# Side-chain replacements in a minibinder against a putative sigma factor

The target was a putative RNA polymerase sigma factor from Bacteroidota.

Target sequence: MSNDFYITSILPHSGIIIKICRAYTDSEEDFEDFYQEACLQIWKSRSSFQEKSKWSTWVYRITLNVCLTLTKKNKRKHLNSDHFLEPSEGNKAFENEHLNLLYDAIKRLSEVDRAIILLHLEENPYKEIAAIIGTRANNIAVRINRIKKQLKVLLDGKIN

Starting minibinder: MSEFEKLKEEIKKIVKNEDKKAFKKIRKKTDKEFLKQAIEELIKDEDISDDEQLFLLFLFYFLF

Predicted structure:
């Protein structure tokens, strides 16, 4: 991948790539692997971008697809290995403790619901979220309300 | 009322109304660390609702 493409087309969106990859990984090693794979796939897919959406939307879609694919691969790997090491502690993706608590709760959602809430937090319109997920826009509104209720339950007693 | 206490009251109004636009405006004109400290104090308040607590956590997401 050329430095010019990375600097001009990927790096300005690194914040959202990082935020998505953090929601699908439990270790720094996996995070770095997911981030690098997302950057590679964005570069590889660059000629397929038809400008029917914003470039940032394309970056979101590629990154989410990478994270979903690698999450499935890692689940298969853990099922096929001797013992599953699932660190329940020590992976502090962010310096802020409250942001880590939010991400811990987000990670307990289904993989699709994680994508929905992250896209919502990035201020994508419901119509755009629905297009990415493959459903109707009013289904997104109902689903976000349900996700918020789930997050409240998961966070109960955790903030203090 | 101190500047910090004024900020906390403004954030309480933002949280009650879930007003992302108002938060973006305050973020542009307020030191990030000062804003972070105000949100941290508000989230520890035992009188906030679960909805308000969740929105305060979302504000941390918006800061980073």
């Amino acid at each position: 991948m050329s430095n010019d493409f990375y600097i001009t087309s990927i790096l300005p969106h690194s914040g959202i790539i990082i935020k998505i990859c953090r929601a699908y990984t439990d270790s720094e090693e996996d995070f770095e692997d997911f981030y690098q794979e997302a950057c590679l796939q964005i570069w590889k897919s660059r000629s397929s971008f038809q400008e029917k959406s914003k470039w940032s939307t394309w970056v979101y879609r590629i990154t989410l697809n990478v994270c979903l694919t690698l999450t499935k691969k890692n689940k298969r790997k853990h099922l096929n290995s001797d013992h599953f090491l699932e660190p329940s502690e020590g992976n502090k993706a962010f310096e802020n403790e409250h942001l880590n608590l939010l991400y811990d709760a987000i990670k307990r959602l289904s993989e699709v619901d994680r994508a929905i809430i992250l896209l919502h937090l990035e201020e994508n319109p419901y119509k755009e979220i629905a297009a990415i997920i493959g459903t109707r826009a009013n289904n997104i509104a109902v689903r976000i309300n349900r996700i918020k209720k789930q997050l409240k339950v998961l966070l109960d007693g955790k903030i203090n | 009322m101190s500047e910090f206490e004024k900020l906390k009251e403004e954030i309480k109004k933002i949280v009650k109304n879930e007003d992302k636009k108002a938060f973006k405006k305050i973020r542009k004109k307020t030191d990030k660390e000062f804003l972070k400290q105000a949100i941290e104090e508000l989230i520890k308040d035992e009188d906030i609702s679960d909805d308000e607590q969740l929105f305060l956590l979302f504000l941390f997401y918006f800061l980073f």

Every structure and every outcome described here was computed, not measured.

## F60→L/F64→M

Once F60→L/F64→M was in the sequence, predicted affinity was higher. On the binder's fourth helix, F60 had rested against target N96 and H98, whereas L60 met L99. At the binder's tail, M64 kept target L99 and traded N96 for K19 and F94. Binder E40 also gained hydrogen bonds to target N96 and H98. Aliphatic side chains may have fitted this patch better than two rings, and both replacements were carried forward.

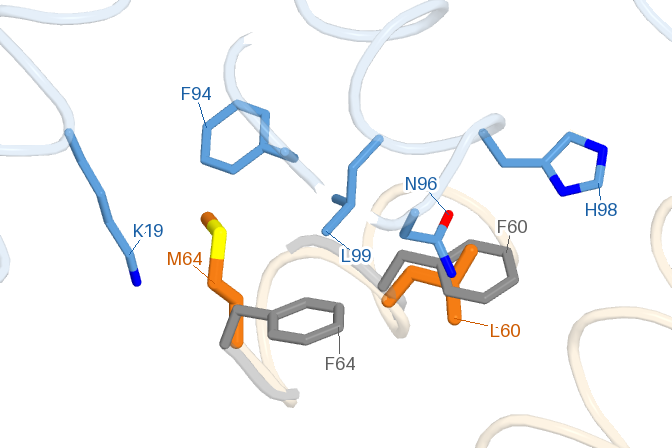
F60→L/F64→M near target K19, F94, N96, H98 and L99, with old side chains gray, new ones orange and target residues blue. Dashes in these pictures mark polar contacts in a single prediction; the text counts only contacts that most of the models share.

## I43→Q/Q53→L

According to the structural model, I43→Q/Q53→L decreased binding relative to the best design so far. On the binder's third helix, Q43 gained a hydrogen bond to target H98 but gave up I159, while binder L53 kept its predecessor's contact with target I159. Perhaps the new bond could not repay the lost nonpolar packing.

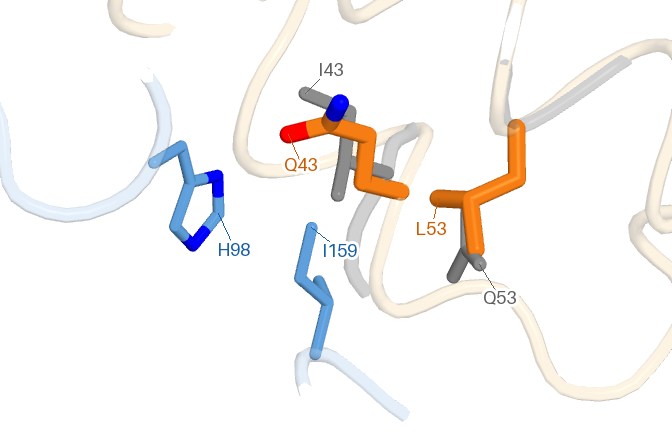
I43→Q/Q53→L beside target H98 and I159.

## K24→M/E40→K

With K24→M/E40→K present, the binder's predicted hold loosened greatly. Binder K24 had formed a salt bridge with target E123, and binder E40 had hydrogen-bonded to target N96 and H98. Removing one charge and reversing the other plausibly upset both sites, but the variant could not be placed reliably.

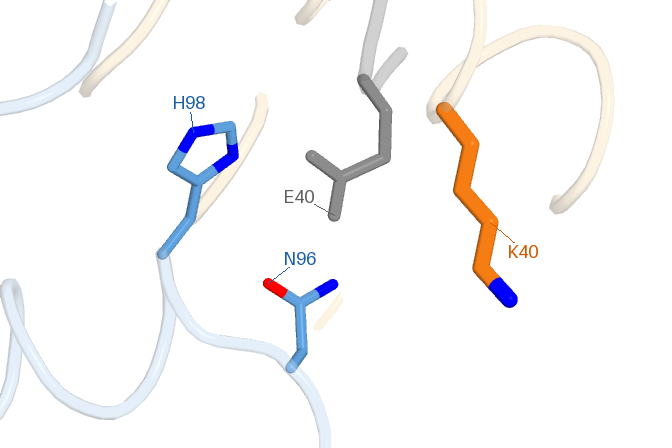
E40→K beside target N96 and H98.

## K20→H/L60→S

When K20→H/L60→S was modeled, the complex was strongly destabilized. Binder H20 lost the lysine's contact with target E123, and binder D51 stopped packing against target K152. Binder S60 still reached target L99, although a small polar serine probably made a poor partner for leucine.

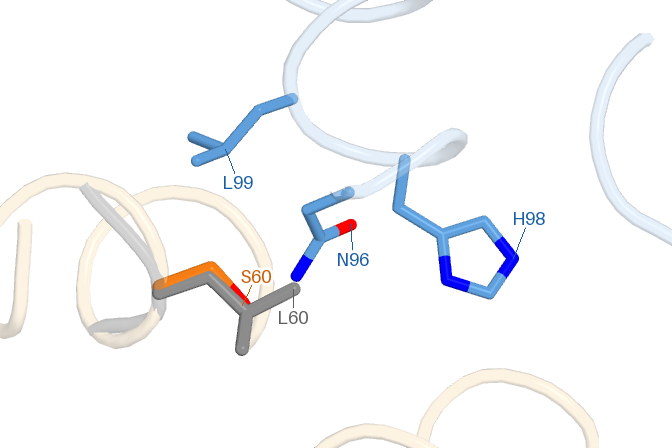
L60→S near target N96, H98 and L99.

## K20→T/D50→Y

Per the model, binding after K20→T/D50→Y fell far below that of the best design so far. Binder K20 had lain against target E123, and binder D50 against target K152. Losing two complementary charges may have mattered, but no trustworthy arrangement emerged to show the new contacts.

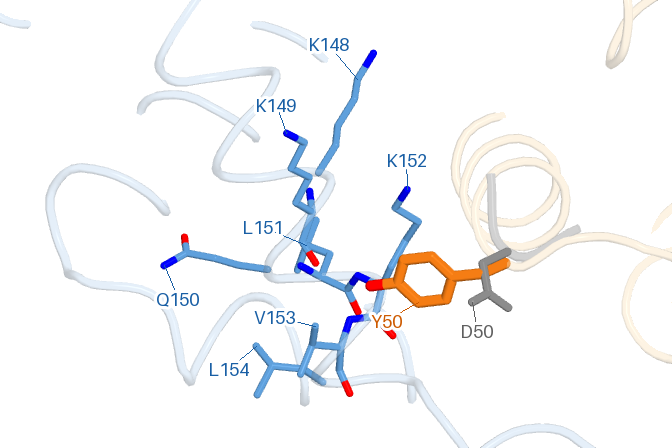
D50→Y, with the variant superimposed on the earlier pose, near target K148, L151 and K152.

## K44→E/Y61→N

The predicted consequence of K44→E/Y61→N was strengthened binding. Binder E44 kept the lysine's contact with target H98 and added a hydrogen bond to it. Binder Y61 had touched target K19, Y103, L118, L121 and E122, hydrogen-bonding to the last. The smaller N61 packed only against target Y103, but hydrogen-bonded to it and made a backbone hydrogen bond with target K19.

Well-placed polar bonds may have outweighed the lost packing, although neither replacement could be credited alone. Both joined L60 and M64 in the best design so far.

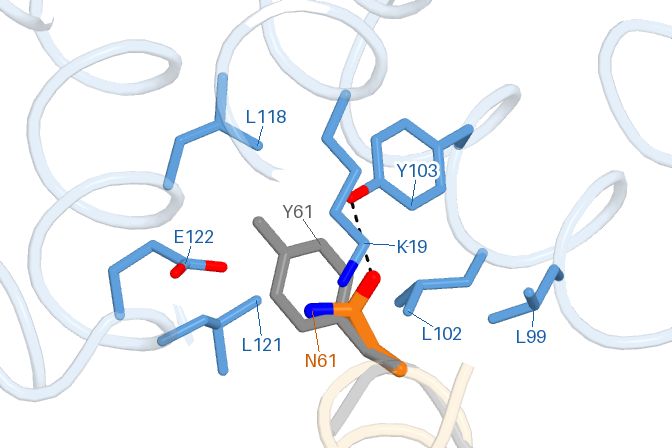
Y61→N among target K19, Y103, L118, L121 and E122.

## I43→S/L54→D

Once I43→S/L54→D was introduced, computed affinity was far lower. Binder I43 had packed against target H98 and I159, and binder L54 against target K148, L151 and K152. The variant's placement was uncertain, but short polar residues presumably could not supply that packing. Even lysines offer long nonpolar stems, which a leucine can cover.

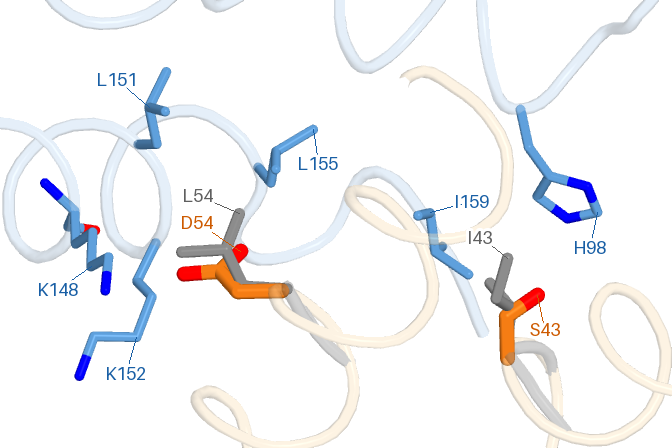
I43→S/L54→D, with the variant overlaid on the earlier pose, near target H98, K148, L151, K152 and I159.

## D50→L/L54→Y

According to the model, D50→L/L54→Y sharply decreased binding. Binder L50 met target D156 instead of K152. Binder Y54 kept target K148 and K152 but lost L151, and binder F58 lost target K148 and L151. The tyrosine may have been too bulky, displacing its neighbor one helical turn away.

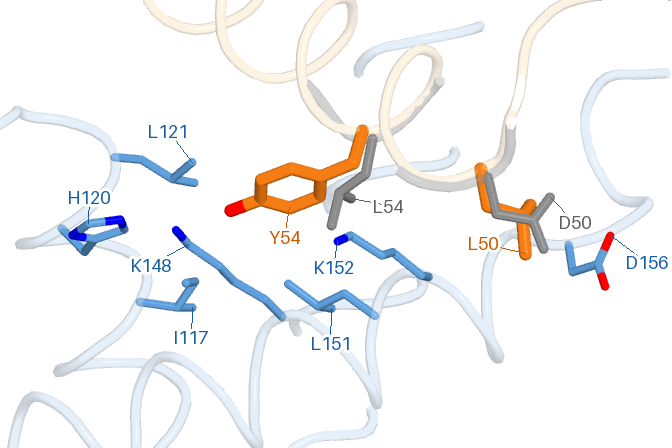
D50→L/L54→Y near target K148, L151, K152 and D156.

## L60→I/M64→K

With L60→I/M64→K in place, the binder's hold was predicted to loosen markedly. Both old side chains had touched target L99. Neither new one found a consistent partner, and the binder sat differently. Branching near the helix backbone, a charge beside a nonpolar patch, or both could have been responsible.

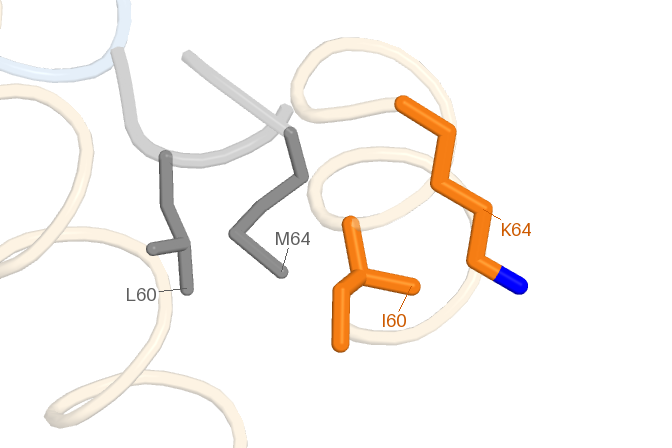
L60→I/M64→K, with the old binder superimposed on the new pose and no target residue near enough to draw.

## K20→R/Q53→W

When K20→R/Q53→W was modeled, the complex was destabilized. Binder R20 preserved the salt bridge to target E123, and binder W53 reached beyond target I159 to K152 and L155. However, binder I43 lost target I159, and binder L54 lost target L151. The large ring may have made its contacts at their expense.

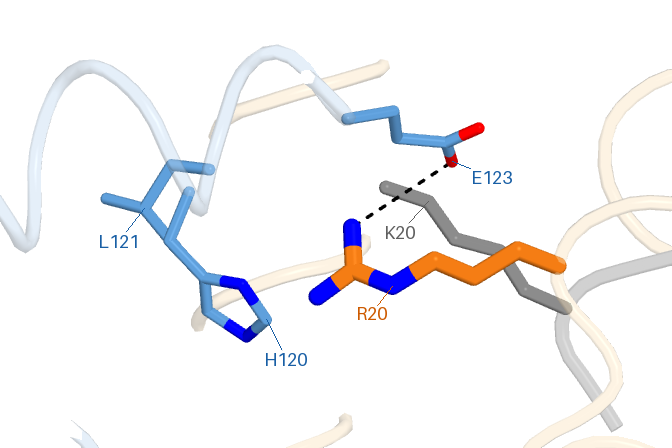
K20→R near target H120, L121 and E123.

## N61→L/F62→H

Per the model, N61→L/F62→H moved binding downward from the best design so far. Binder L61 added packing with target K19, L99 and L102 but gave up the hydrogen bond to Y103. Binder position 62 only grazed the target before and after. The missing bond may have contributed, as may the lost salt bridge between binder K20 and target E123.

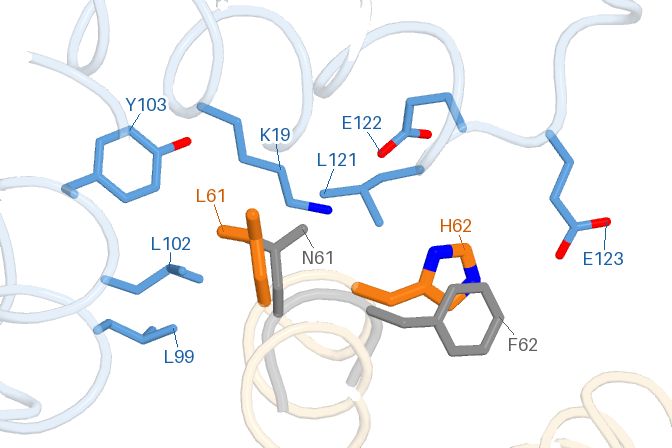
N61→L/F62→H near target K19, L99, L102, Y103 and E123.

## K36→I/D51→L

The computed consequence of K36→I/D51→L was weakened binding. Binder K36 had merely brushed target N96, and its replacement had no stable partner. Binder D51 had formed a salt bridge with target K152, which the leucine scarcely reached. That lost charge pair seemed the likelier cause.

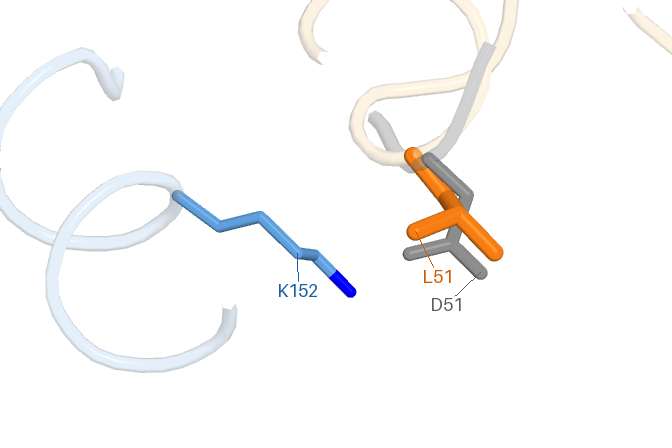
D51→L beside target K152.

## E40→N/L60→W

Once E40→N/L60→W was in the sequence, predicted affinity was much lower. Binder N40 kept the hydrogen bond to target N96 but left H98, while binder W60 touched target N96 as well as L99. Binder D50 also came near target D156, a potentially repulsive pairing. These modest shifts did not clearly explain so large a drop.

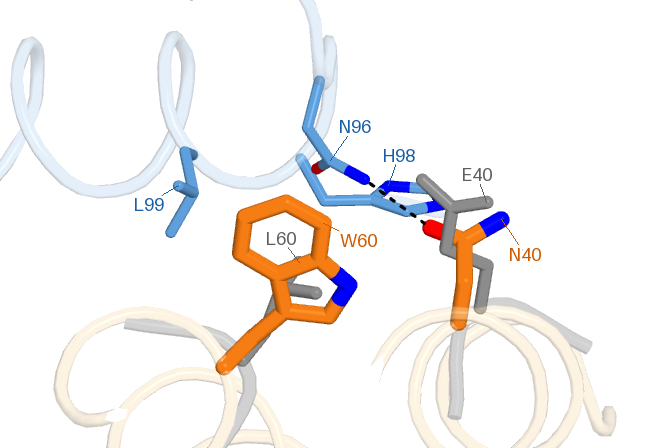
E40→N/L60→W near target N96, H98 and L99.

## D50→M/N61→F

According to the structural model, D50→M/N61→F decreased binding. Binder M50 kept target K152 and added L155. Binder F61 spread across target K19, L102, Y103, L118 and L121, without the hydrogen bond to Y103. Broader packing apparently failed to make up for a lost charge and a lost bond.

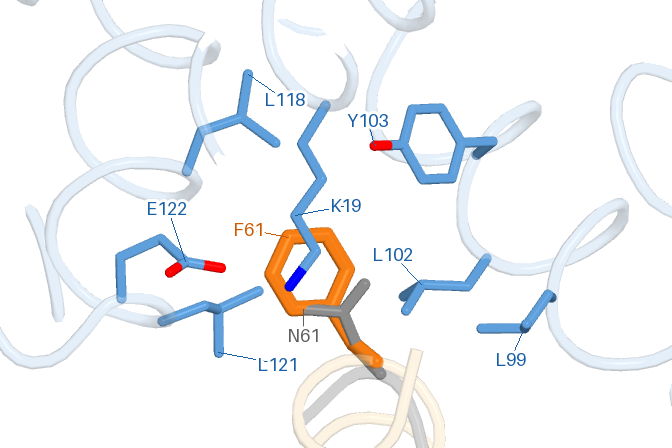
N61→F among target K19, L102, Y103, L118 and L121.

## I43→E/M64→I

With I43→E/M64→I present, the modeled hold loosened greatly. Binder E43 hydrogen-bonded to target H98 but lost I159, as glutamine had, and binder E40 and E44 stopped packing against that histidine. Binder I64 kept target L99 and added K19 and F94. Suspicion therefore fell on a third acid crowding a spot better suited to isoleucine.

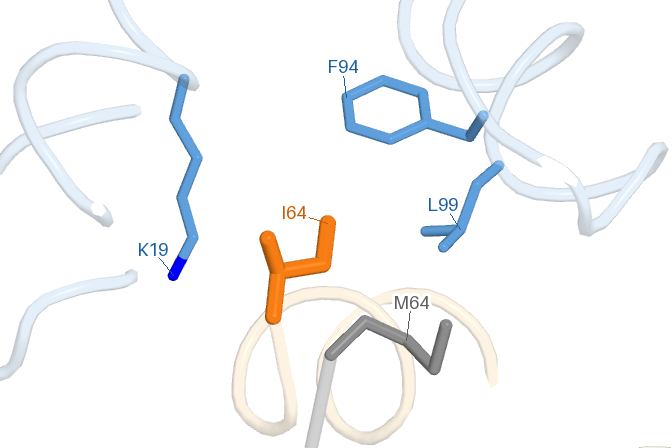
M64→I beside target K19, F94 and L99.

## E44→D/L57→K

When E44→D/L57→K was modeled, the complex was severely destabilized. Binder E44 had bonded to target H98, and binder L57 had rested on target H98 and I159. The binder adopted another pose, in which neither replacement made lasting contact. The shorter acid may have lacked reach, and lysine would have been costly to bury.

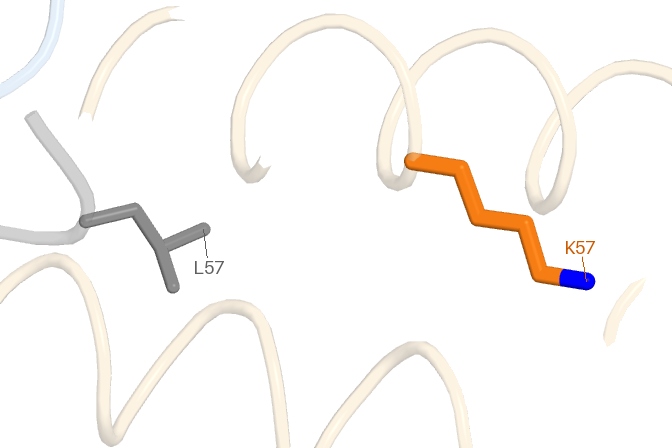
L57→K, with the old binder overlaid on the new pose and no target residue within drawing distance.

## E40→R/E44→T

Per the model, binding after E40→R/E44→T dropped far beneath that of the best design so far. Binder R40 touched target N96 without the former hydrogen bond, and binder T44 only skimmed target H98, I159 and N160. Both glutamates' hydrogen bonds were gone, along with binder K20's salt bridge, which plausibly explained the decline.

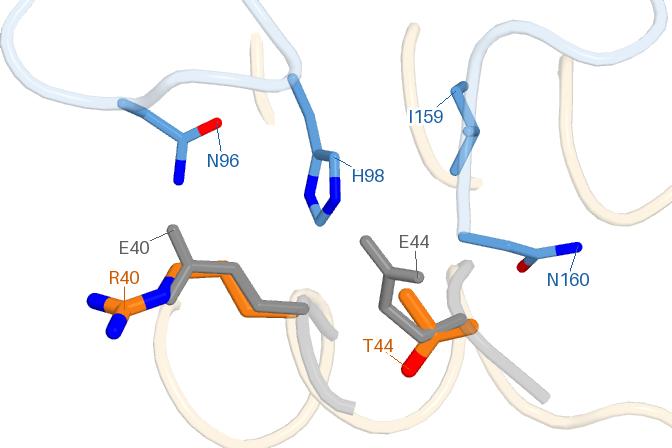
E40→R/E44→T near target N96, H98, I159 and N160.

## E40→N/L54→Y

The predicted consequence of E40→N/L54→Y was greatly weakened binding. Binder N40 hydrogen-bonded to target H98 as well as N96, but binder Y54 retained only target K148. Binder F58 again lost target K148 and L151. Seeing this disruption in both Y54 variants suggested that the ring fitted poorly.

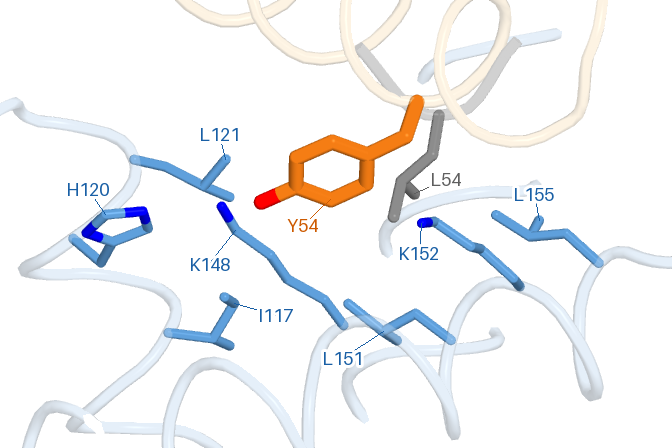
L54→Y near target L121, K148, L151 and K152.

## K24→L/L54→V

Once K24→L/L54→V was introduced, computed affinity was lower. Binder L24 could not keep the salt bridge to target E123, and binder V54 held target K152 but lost K148 and L151. Valine was probably too short, though its effect could not be separated from the lost charge.

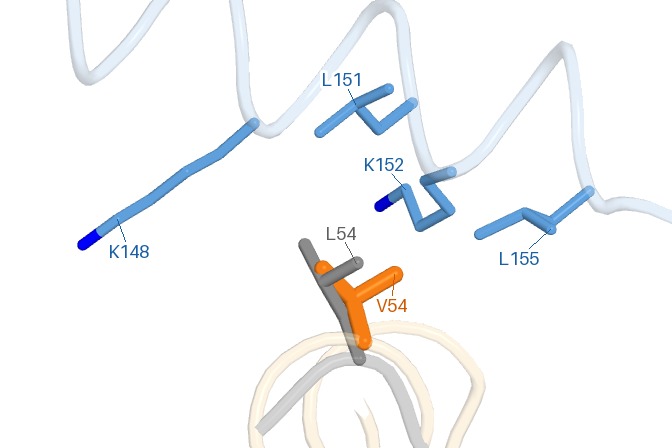
L54→V near target K148, L151, K152 and L155.

## K44→E/F60→L/Y61→N/F64→M

The best design overall carried these four replacements. It was predicted to bind far better than the starting minibinder, with a confidently modeled interface.

Final sequence: MSEFEKLKEEIKKIVKNEDKKAFKKIRKKTDKEFLKQAIEELIEDEDISDDEQLFLLFLLNFLM

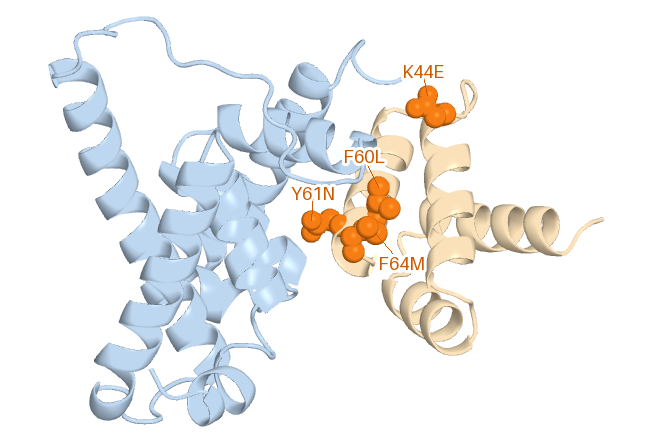
The whole final complex, with the target pale blue, the binder pale orange and the side chains of K44→E/F60→L/Y61→N/F64→M as orange spheres.

So what did this target want from a binder? Because replacements came in pairs, each positional preference remained an inference. The predictions favored a nonpolar core, with binder I43 and L57 against target H98 and I159, and binder L54 and the unvaried F58 around target K148 and L151. Beside target L99, they favored medium-sized aliphatic side chains, the binder's L60 and M64.

Around that core, the predictions favored matched polar partners. Binder lysines at 20 and 24 faced target E123, binder aspartates at 50 and 51 faced target K152, and binder glutamates at 40 and 44 reached target N96 and H98. At binder position 61, they favored a small amide bonded to target Y103 over broader hydrophobic packing.

They disfavored removing those charges, putting polar residues at binder positions 43, 54, 57 or 60, placing lysine at 64, and changing the size or branching of the leucines at 54 and 60. Bulkier side chains that simply touched more of the target did not bring better predicted binding.